The binder covered a sheet face on an isomerase from Betaproteobacteria, where aromatic and small nonpolar side chains lay between charged edges, and it reached toward the helices near the target's C-terminus. The starting design was an 83-residue minibinder of two helices joined by a loop. All structures and outcomes here were computed rather than measured, so experiments might show different effects on binding.

Target sequence: MKHADPRAAALIAGYETLTLAGLDKLAALYAEDCTFKDPFNEVRGRAAVRRVFEHMFETVKAPRFVVRHTIVEGDQCFLGWDFHAGDFVIRGASHLRFDAAGLVVDHRDYWDAAEELYEKLPVLGALMRLLKRRLRAT

Starting binder sequence: SKAEELKEVLEAVDKFAEDEERETQEELQLLKRLAGNNPDAKEIVEVMRRYQRFEKNFFEAAKLFIEELIEEAEEEEEEEASQ

Folding the sequences together gives this model.
Amino acid sequence: MKHADPRAAALIAGYETLTLAGLDKLAALYAEDCTFKDPFNEVRGRAAVRRVFEHMFETVKAPRFVVRHTIVEGDQCFLGWDFHAGDFVIRGASHLRFDAAGLVVDHRDYWDAAEELYEKLPVLGALMRLLKRRLRAT
Amino acid sequence: SKAEELKEVLEAVDKFAEDEERETQEELQLLKRLAGNNPDAKEIVEVMRRYQRFEKNFFEAAKLFIEELIEEAEEEEEEEASQ
């Protein structure tokens, strides 16, 4: 997908051409002190965002993004995309905010994963990780 | 006590779930305001709404699980107190 807004165009190109070798190019679209949140991650900083996508290449077979929809108004951007993960296609959405230099300062993903995929995630395991973090912090 | 610590975790999970629901709803409202009648927004809204339903169900299950742990801890404390 092409878009008239150069900030969105760079993101679309970055995601649609993303490879493991190209992670630095994608990371450069983010501000150094950015925030990133998706269903399983909440991290700060460009380096941490790079690590999230690196982990994706370590765990997902033949990952590939196709951007289908783009809304840009002011410093706000919403993307709708398909994520190909082996034989699965996951629909997702991103909400991003740009700084004055056009870099991403906030990024939040939403995934429309198949119910079967989410049901395979152990509710108990995720809950135990949350409890361990809470109990250790006290 | 173990039961008191678990009740604090339950409260934290409940607050976190409320904050997540509010944040997602605010972002949905923002998208609808920015997009107007743009048809691309419909597909993005649907993805966000499906995730919102999933997340709500996940936190409800988590709270029920913690409530079971609290009940078990309280039963253990009652047995010890009766010895």

Each mutant was made from, and compared with, the working design, meaning the best design up to that point. Target residues are always marked as such, and all others belong to the binder.

## Mutant 1

In V9Y+E23D+M48V, the original V9 only grazed target L131 and L135, E23 formed salt bridges with target K37 and R108, and M48 rested on target F78 and Y110. The mutant ranked lower and was dropped. Y9 reached target M128, but D23 held no steady contact and V48 lost target F78. Aspartate was probably too short to reach the basic pair, although its effect was not isolated.

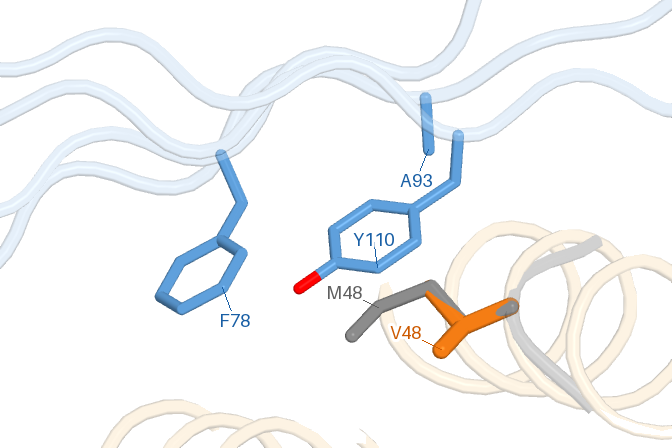
M48V beside target F78, A93 and Y110, with the old side chain gray, the new one orange and target residues blue. In every panel, a dashed line is a polar contact in that particular model; a bond that most other predictions lack is treated as absent in the text.

## Mutant 2

V47I enlarged a second-helix valine that lay against target R91, G92 and A93. The substitution was computed to be favorable and entered the working design. I47 covered target G92 and A93, and D40 gained a hydrogen bond to the backbone of target T70. The added carbon likely filled the space over these small strand residues better.

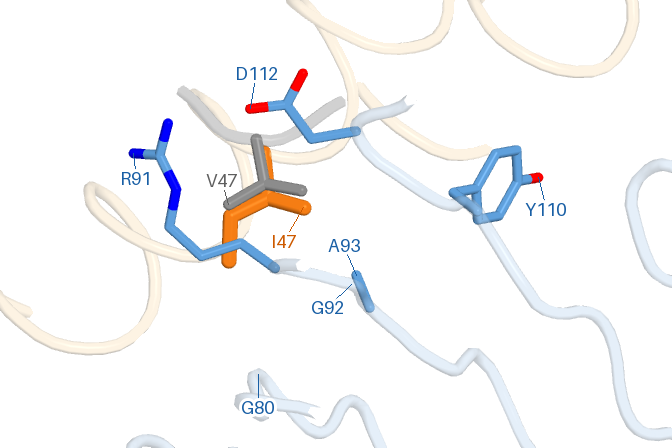
V47I near target R91, G92 and A93.

## Mutant 3

E20P+L34F+F65A replaced a glutamate paired with target K37 and R108, a leucine against target E73 and Q76, and a phenylalanine on target M128. It ranked far lower. No reliable binding arrangement emerged, so new contacts could not be assigned. Proline was a plausible cause, since it removes the charge and disrupts helices, but the other substitutions may have contributed.

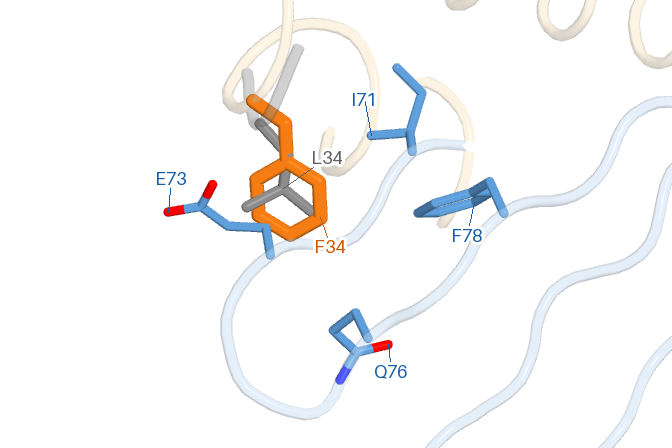
L34F with target I71, E73, Q76 and F78.

## Mutant 4

Before F16Y+E27S+M48L, F16 had no steady partner, E27 hydrogen-bonded to target H95 and Y110, and M48 touched target F78 and Y110. This mutant ranked higher and became the working design. S27 kept both hydrogen bonds and lay against both rings, L48 met target A93 and Y110, and Y16 stayed free. A small neutral hydroxyl may have suited this aromatic patch better than a charge, though the credit could not be divided.

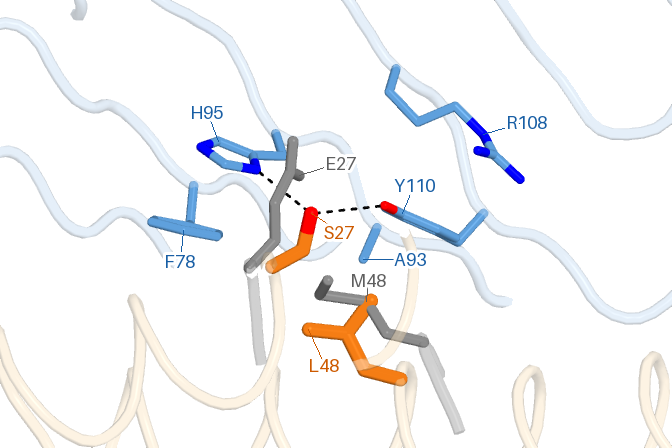
E27S+M48L among target F78, A93, H95 and Y110.

## Mutant 5

V9N put a polar side chain where valine had brushed target M128 and K132. The ranking was essentially unchanged, and valine stayed. N9 made no lasting contact, suggesting that the position had contributed little.

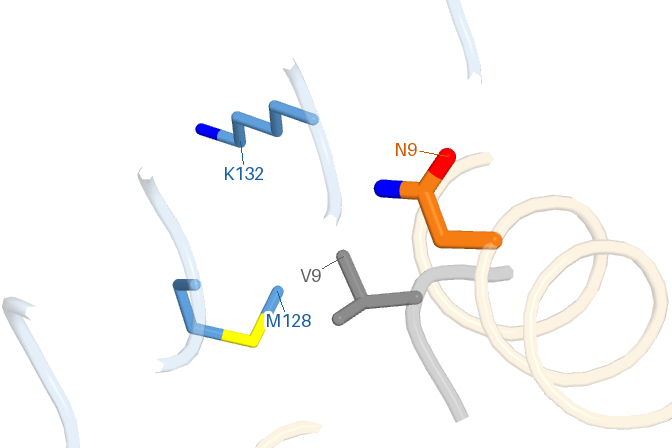
V9N near target M128 and K132.

## Mutant 6

A62I enlarged an alanine in marginal contact with target L124. It was computed to be neutral and was not kept. I62 found no steady partner, and F58 lost target L124. Extra bulk here apparently added no useful surface.

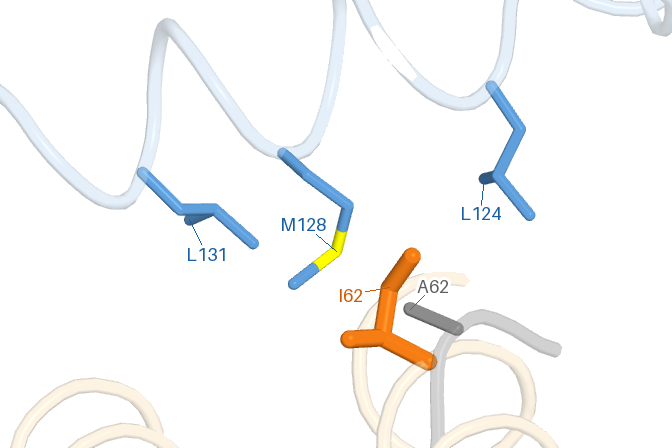
A62I with target L124, M128 and L131.

## Mutant 7

S27L+E43Y+I47T altered the serine bonded to target H95 and Y110, a glutamate resting on target H69, and the isoleucine over target R91 through A93. The combination was computed to be strongly unfavorable. Y43 made new contacts, including hydrogen bonds to target D82 and the backbone of target W81, and T47 bonded to target R91. L27, however, could not keep the serine's hydrogen bonds. Losing them, or placing a polar group at nonpolar position 47, may have outweighed the additions.

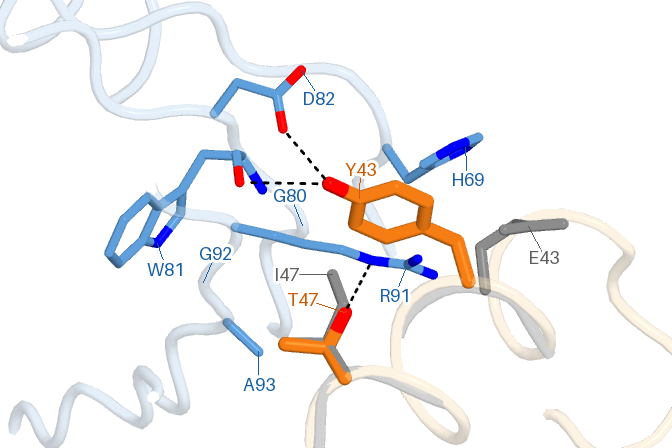
E43Y+I47T near target H69, W81, D82 and R91.

## Mutant 8

With E5R+V13L+T24L, the outgoing E5 and V13 skimmed target K132 and M128, respectively, while T24 sat on target Y110. The mutant ranked about level and was set aside. L24 kept the ring contact, and neither R5 nor L13 engaged the target. Position 24 seemed not to need its hydroxyl.

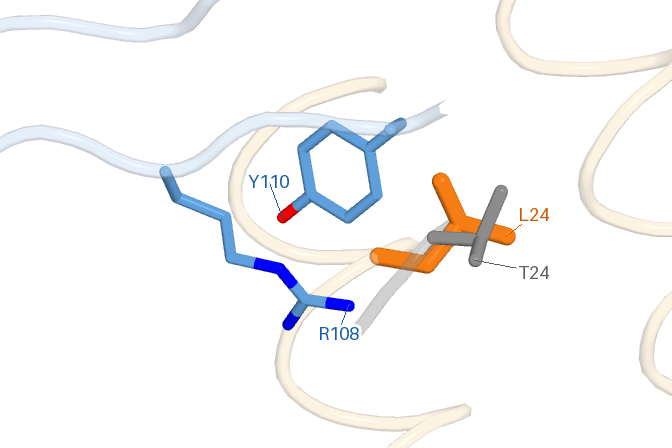
T24L beside target R108 and Y110.

## Mutant 9

E55N removed the charge from a residue without a steady target partner. The ranking hardly moved, so E55 remained. N55 was equally unengaged, which probably explained the indifference in this binding arrangement.

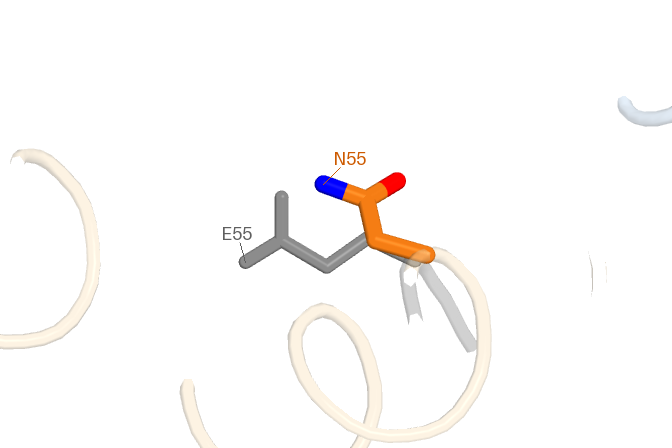
E55N, with no target residue close enough to be drawn.

## Mutant 10

A12V+I47L+A62M changed the unengaged A12, the isoleucine on target R91 through A93, and an alanine grazing target L124. The computed effect was neutral, and nothing was carried forward. L47 touched target G80, R91 and A93, while M62 reached target L127. Leucine appeared to be a workable alternative at 47, having the same size and nonpolar character.

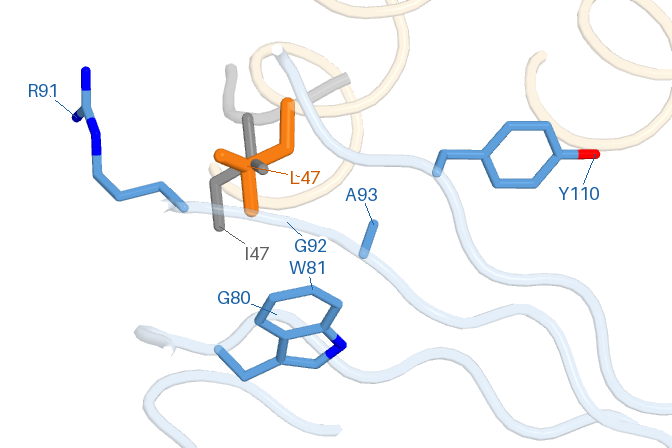
I47L over target G80, R91, G92 and A93.

## Mutant 11

A35G+N38S+Y51H trimmed two loop residues lying on target I71 and replaced a tyrosine against target Y110 and W111. It ranked alongside the working design, which was retained. The binder shifted and its loop drew back from target I71, but H51 kept both aromatic partners. A smaller ring could apparently serve there.

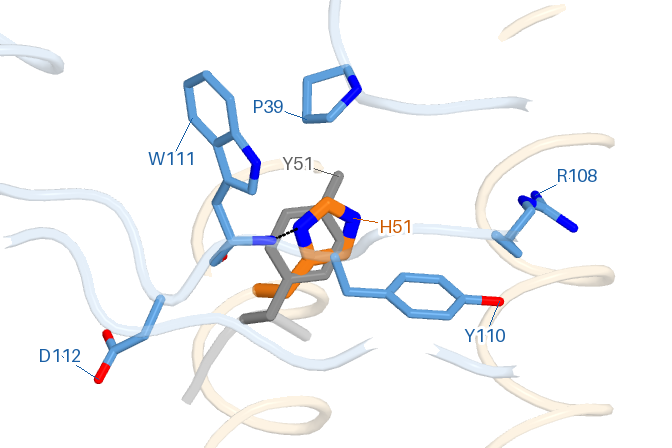
Y51H near target P39, Y110 and W111.

## Mutant 12

Ahead of D40E+L48V+Y51F, D40 hydrogen-bonded to target H69, L48 contacted target A93 and Y110, and Y51 met target Y110 and W111. The set was computed to be neutral and was not adopted. E40 preserved the hydrogen bond, V48 kept only target Y110, and F51 added target P39 to the old contacts. The hydroxyl at 51 thus looked dispensable, and the tolerance of V48 pointed further toward E23D as the problem in mutant 1.

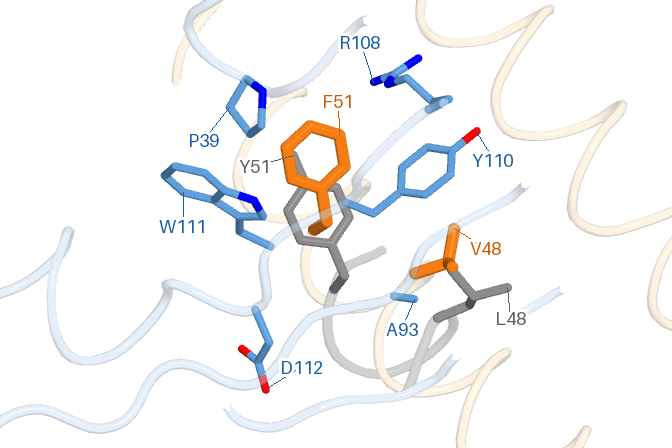
L48V+Y51F with target P39, A93, Y110 and W111.

## Mutant 13

T24G+A35G+R50E removed side chains touching target Y110 and I71 and reversed the charge of an arginine paired with target D112. The ranking stayed about the same, leaving the working design in place. Both glycines largely lost contact, while E50 formed a salt bridge with target R91. Having both an acid and a base within reach may have let position 50 accept either charge.

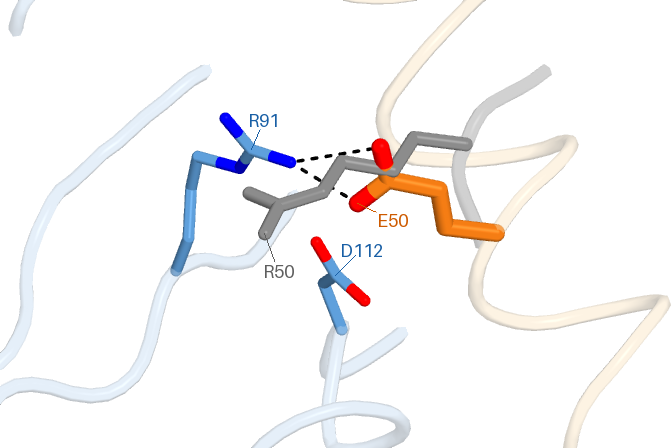
R50E with target R91 and D112.

## Mutant 14

In E8K+E20M+Y51Q, the old E8 was free, E20 bridged to target K37 and R108, and Y51 leaned on target Y110 and W111. The result was computed to be unfavorable. The binder moved, with K8 still free and Q51 keeping both partners, but M20 scarcely reached the basic pair. The lost salt bridges were the likeliest cost, though losing the ring at 51 may also have mattered.

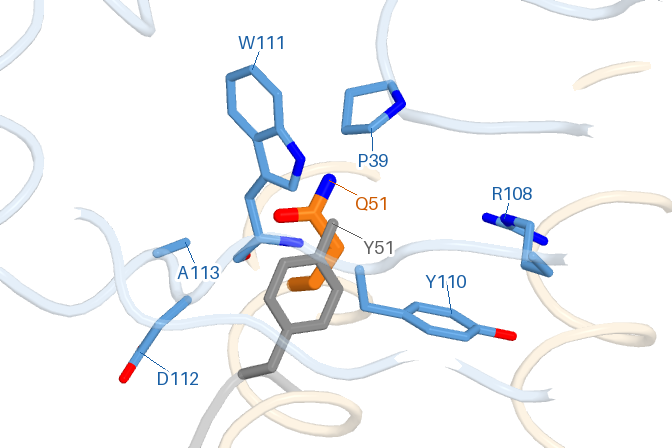
Y51Q beside target Y110, W111 and D112.

## Mutant 15

E20Q+F58Y+F65Y changed the same bridging glutamate, along with F58, which lay on target L117 and L124, and F65, then without a steady contact. The mutant ranked about equal and was not kept. Q20 hydrogen-bonded to target K37 and R108, Y58 touched target L124 and L127, and Y65 stayed free. Unlike methionine, glutamine seemed able to stand in for the acid by preserving polar bonds.

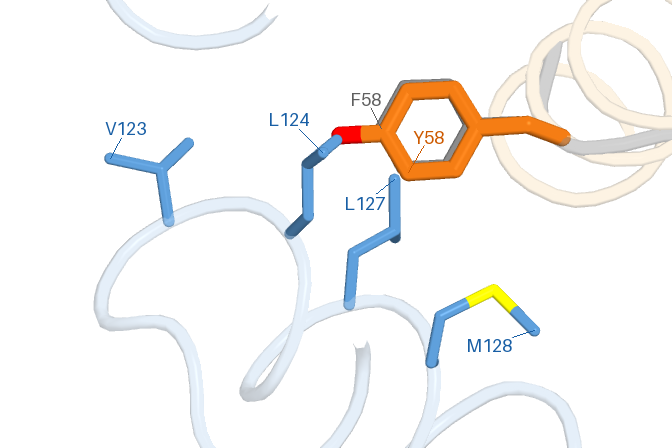
F58Y near target L124 and L127, with the old binder laid onto the new pose.

## Mutant 16

D19R+T24A+F54N replaced an unengaged aspartate, the threonine on target Y110, and a phenylalanine against target A113, A114 and L117. It ranked higher and took over as the working design. R19 formed a salt bridge with target E42 despite the nearby positive charge of target K37, A24 stayed on target Y110, and N54 hydrogen-bonded to target D112. The binder also shifted, bringing V13 onto target L131 and Y16 onto target R134 and L135. The new polar pairs and the added helix contacts may both have helped, but no substitution was tested alone.

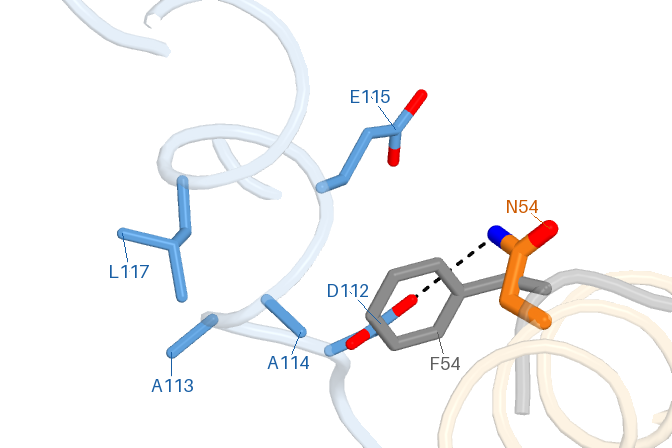
F54N with target D112, A113, A114 and L117.

## Mutant 17

Before L30H+A41L+E55W, L30 lay on target Q76 and F78, A41 touched target I71, and E55 now formed a salt bridge with target R134 while sitting near the acidic target D112. The mutant ranked much lower. H30 and L41 kept their predecessors' partners, and W55 settled on target A113, A114 and L117. The binder shifted, separating Y16 from target L135 and T138, and E20 from target R134. Losing this hold on the target's last helix probably hurt, and the polar H30 or bulkier L41 may have added to the cost.

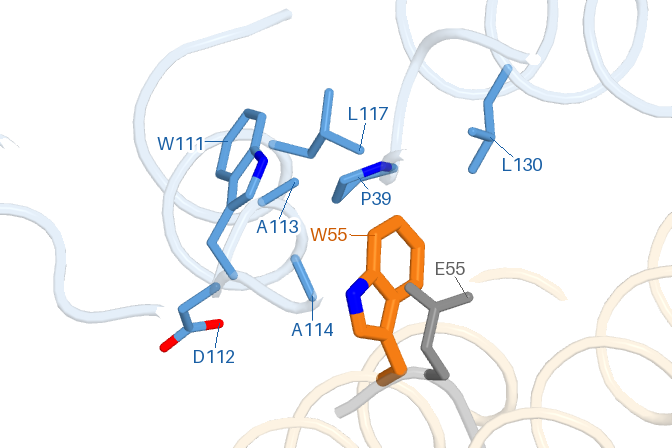
E55W near target D112, A113, A114 and L117.

## Mutant 18

A35M+E55I+F65Y changed the loop alanine on target I71, the glutamate paired with target R134, and a phenylalanine now on target L124 and M128. It was computed to be unfavorable. M35 kept its contact, Y65 retained only target L124, and I55 had no steady partner. Y16 and E20 lost the same contacts as in mutant 17. This suggested that E55, replaceable in mutant 9, had become useful once the binder shifted.

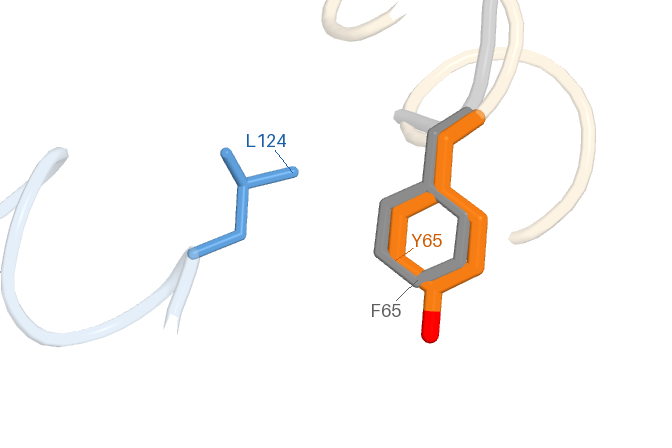
F65Y beside target L124, with the old binder laid onto the new pose.

## Mutant 19

R19K+L31H+L48K replaced the arginine paired with target E42, a leucine on target I71 and F78, and another on target A93 and Y110. It ranked far lower and was discarded. K19 lost the salt bridge, H31 kept only target F78, and a shift moved Y16 from the target's C-terminal end to target K37 and E42. K48 stayed against target A93 and Y110, where burying a charge was likely costly, though all three substitutions could have contributed.

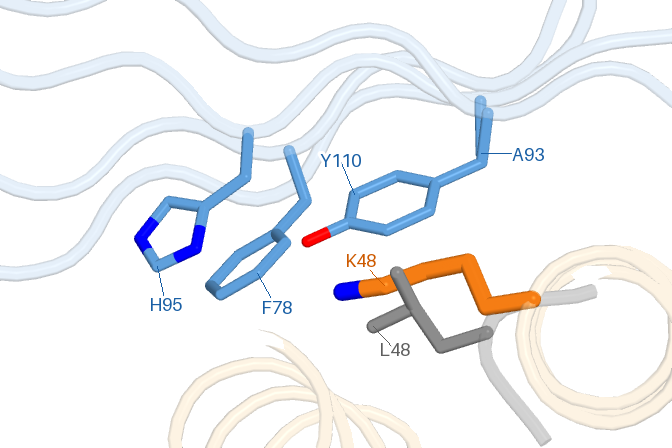
L48K among target F78, A93, H95 and Y110.

## The final design and what the target favored

Mutant 16 was the best overall, carrying F16Y+D19R+T24A+E27S+V47I+M48L+F54N. It ranked far higher than the starting design, and its interface was predicted with confidence.

Final binder sequence: SKAEELKEVLEAVDKYAEREEREAQESLQLLKRLAGNNPDAKEIVEILRRYQRNEKNFFEAAKLFIEELIEEAEEEEEEEASQ

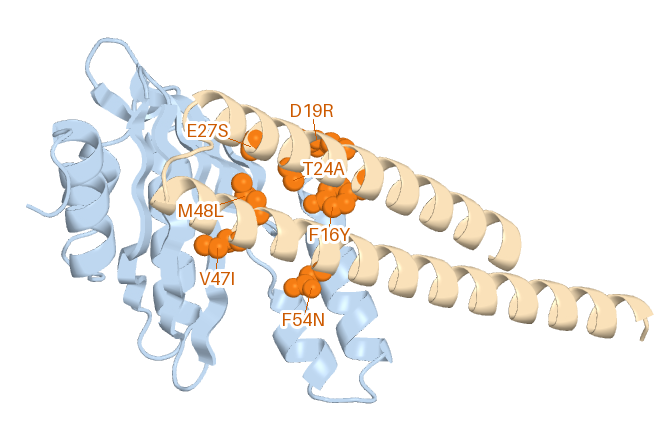
The final complex, with the target pale blue, the binder pale orange and the side chains that differ from the start as orange spheres.

The predictions favored a nonpolar core over the target's sheet. L30, L31 and I44 gathered around target F78, I47 and L48 covered target A93, and a ring at 51 met target Y110 and W111. Isoleucine over valine at 47 was the only gain traced to a single substitution. Beside this core, a small hydrogen-bonding residue at 27 suited target H95 and Y110.

At the edges, the predictions favored matched polar groups. These were glutamates at 20 and 23 for target K37 and R108, with glutamine tolerated at 20, and an acid at 40 for target H69. In the final arrangement, R19 paired with target E42, N54 with target D112 and E55 with target R134, while Y16 and F58 lay along the target's last helix. Positions 9, 24, 50 and 62 accepted varied side chains where tested.

Judging mostly from combined substitutions, the predictions disfavored proline or methionine at 20, a shorter acid at 23, leucine at 27, polar or charged residues at 30, 31, 47 and 48, and nonpolar replacements for E55 once it had a partner. New contacts did not rescue mutants that disturbed these features.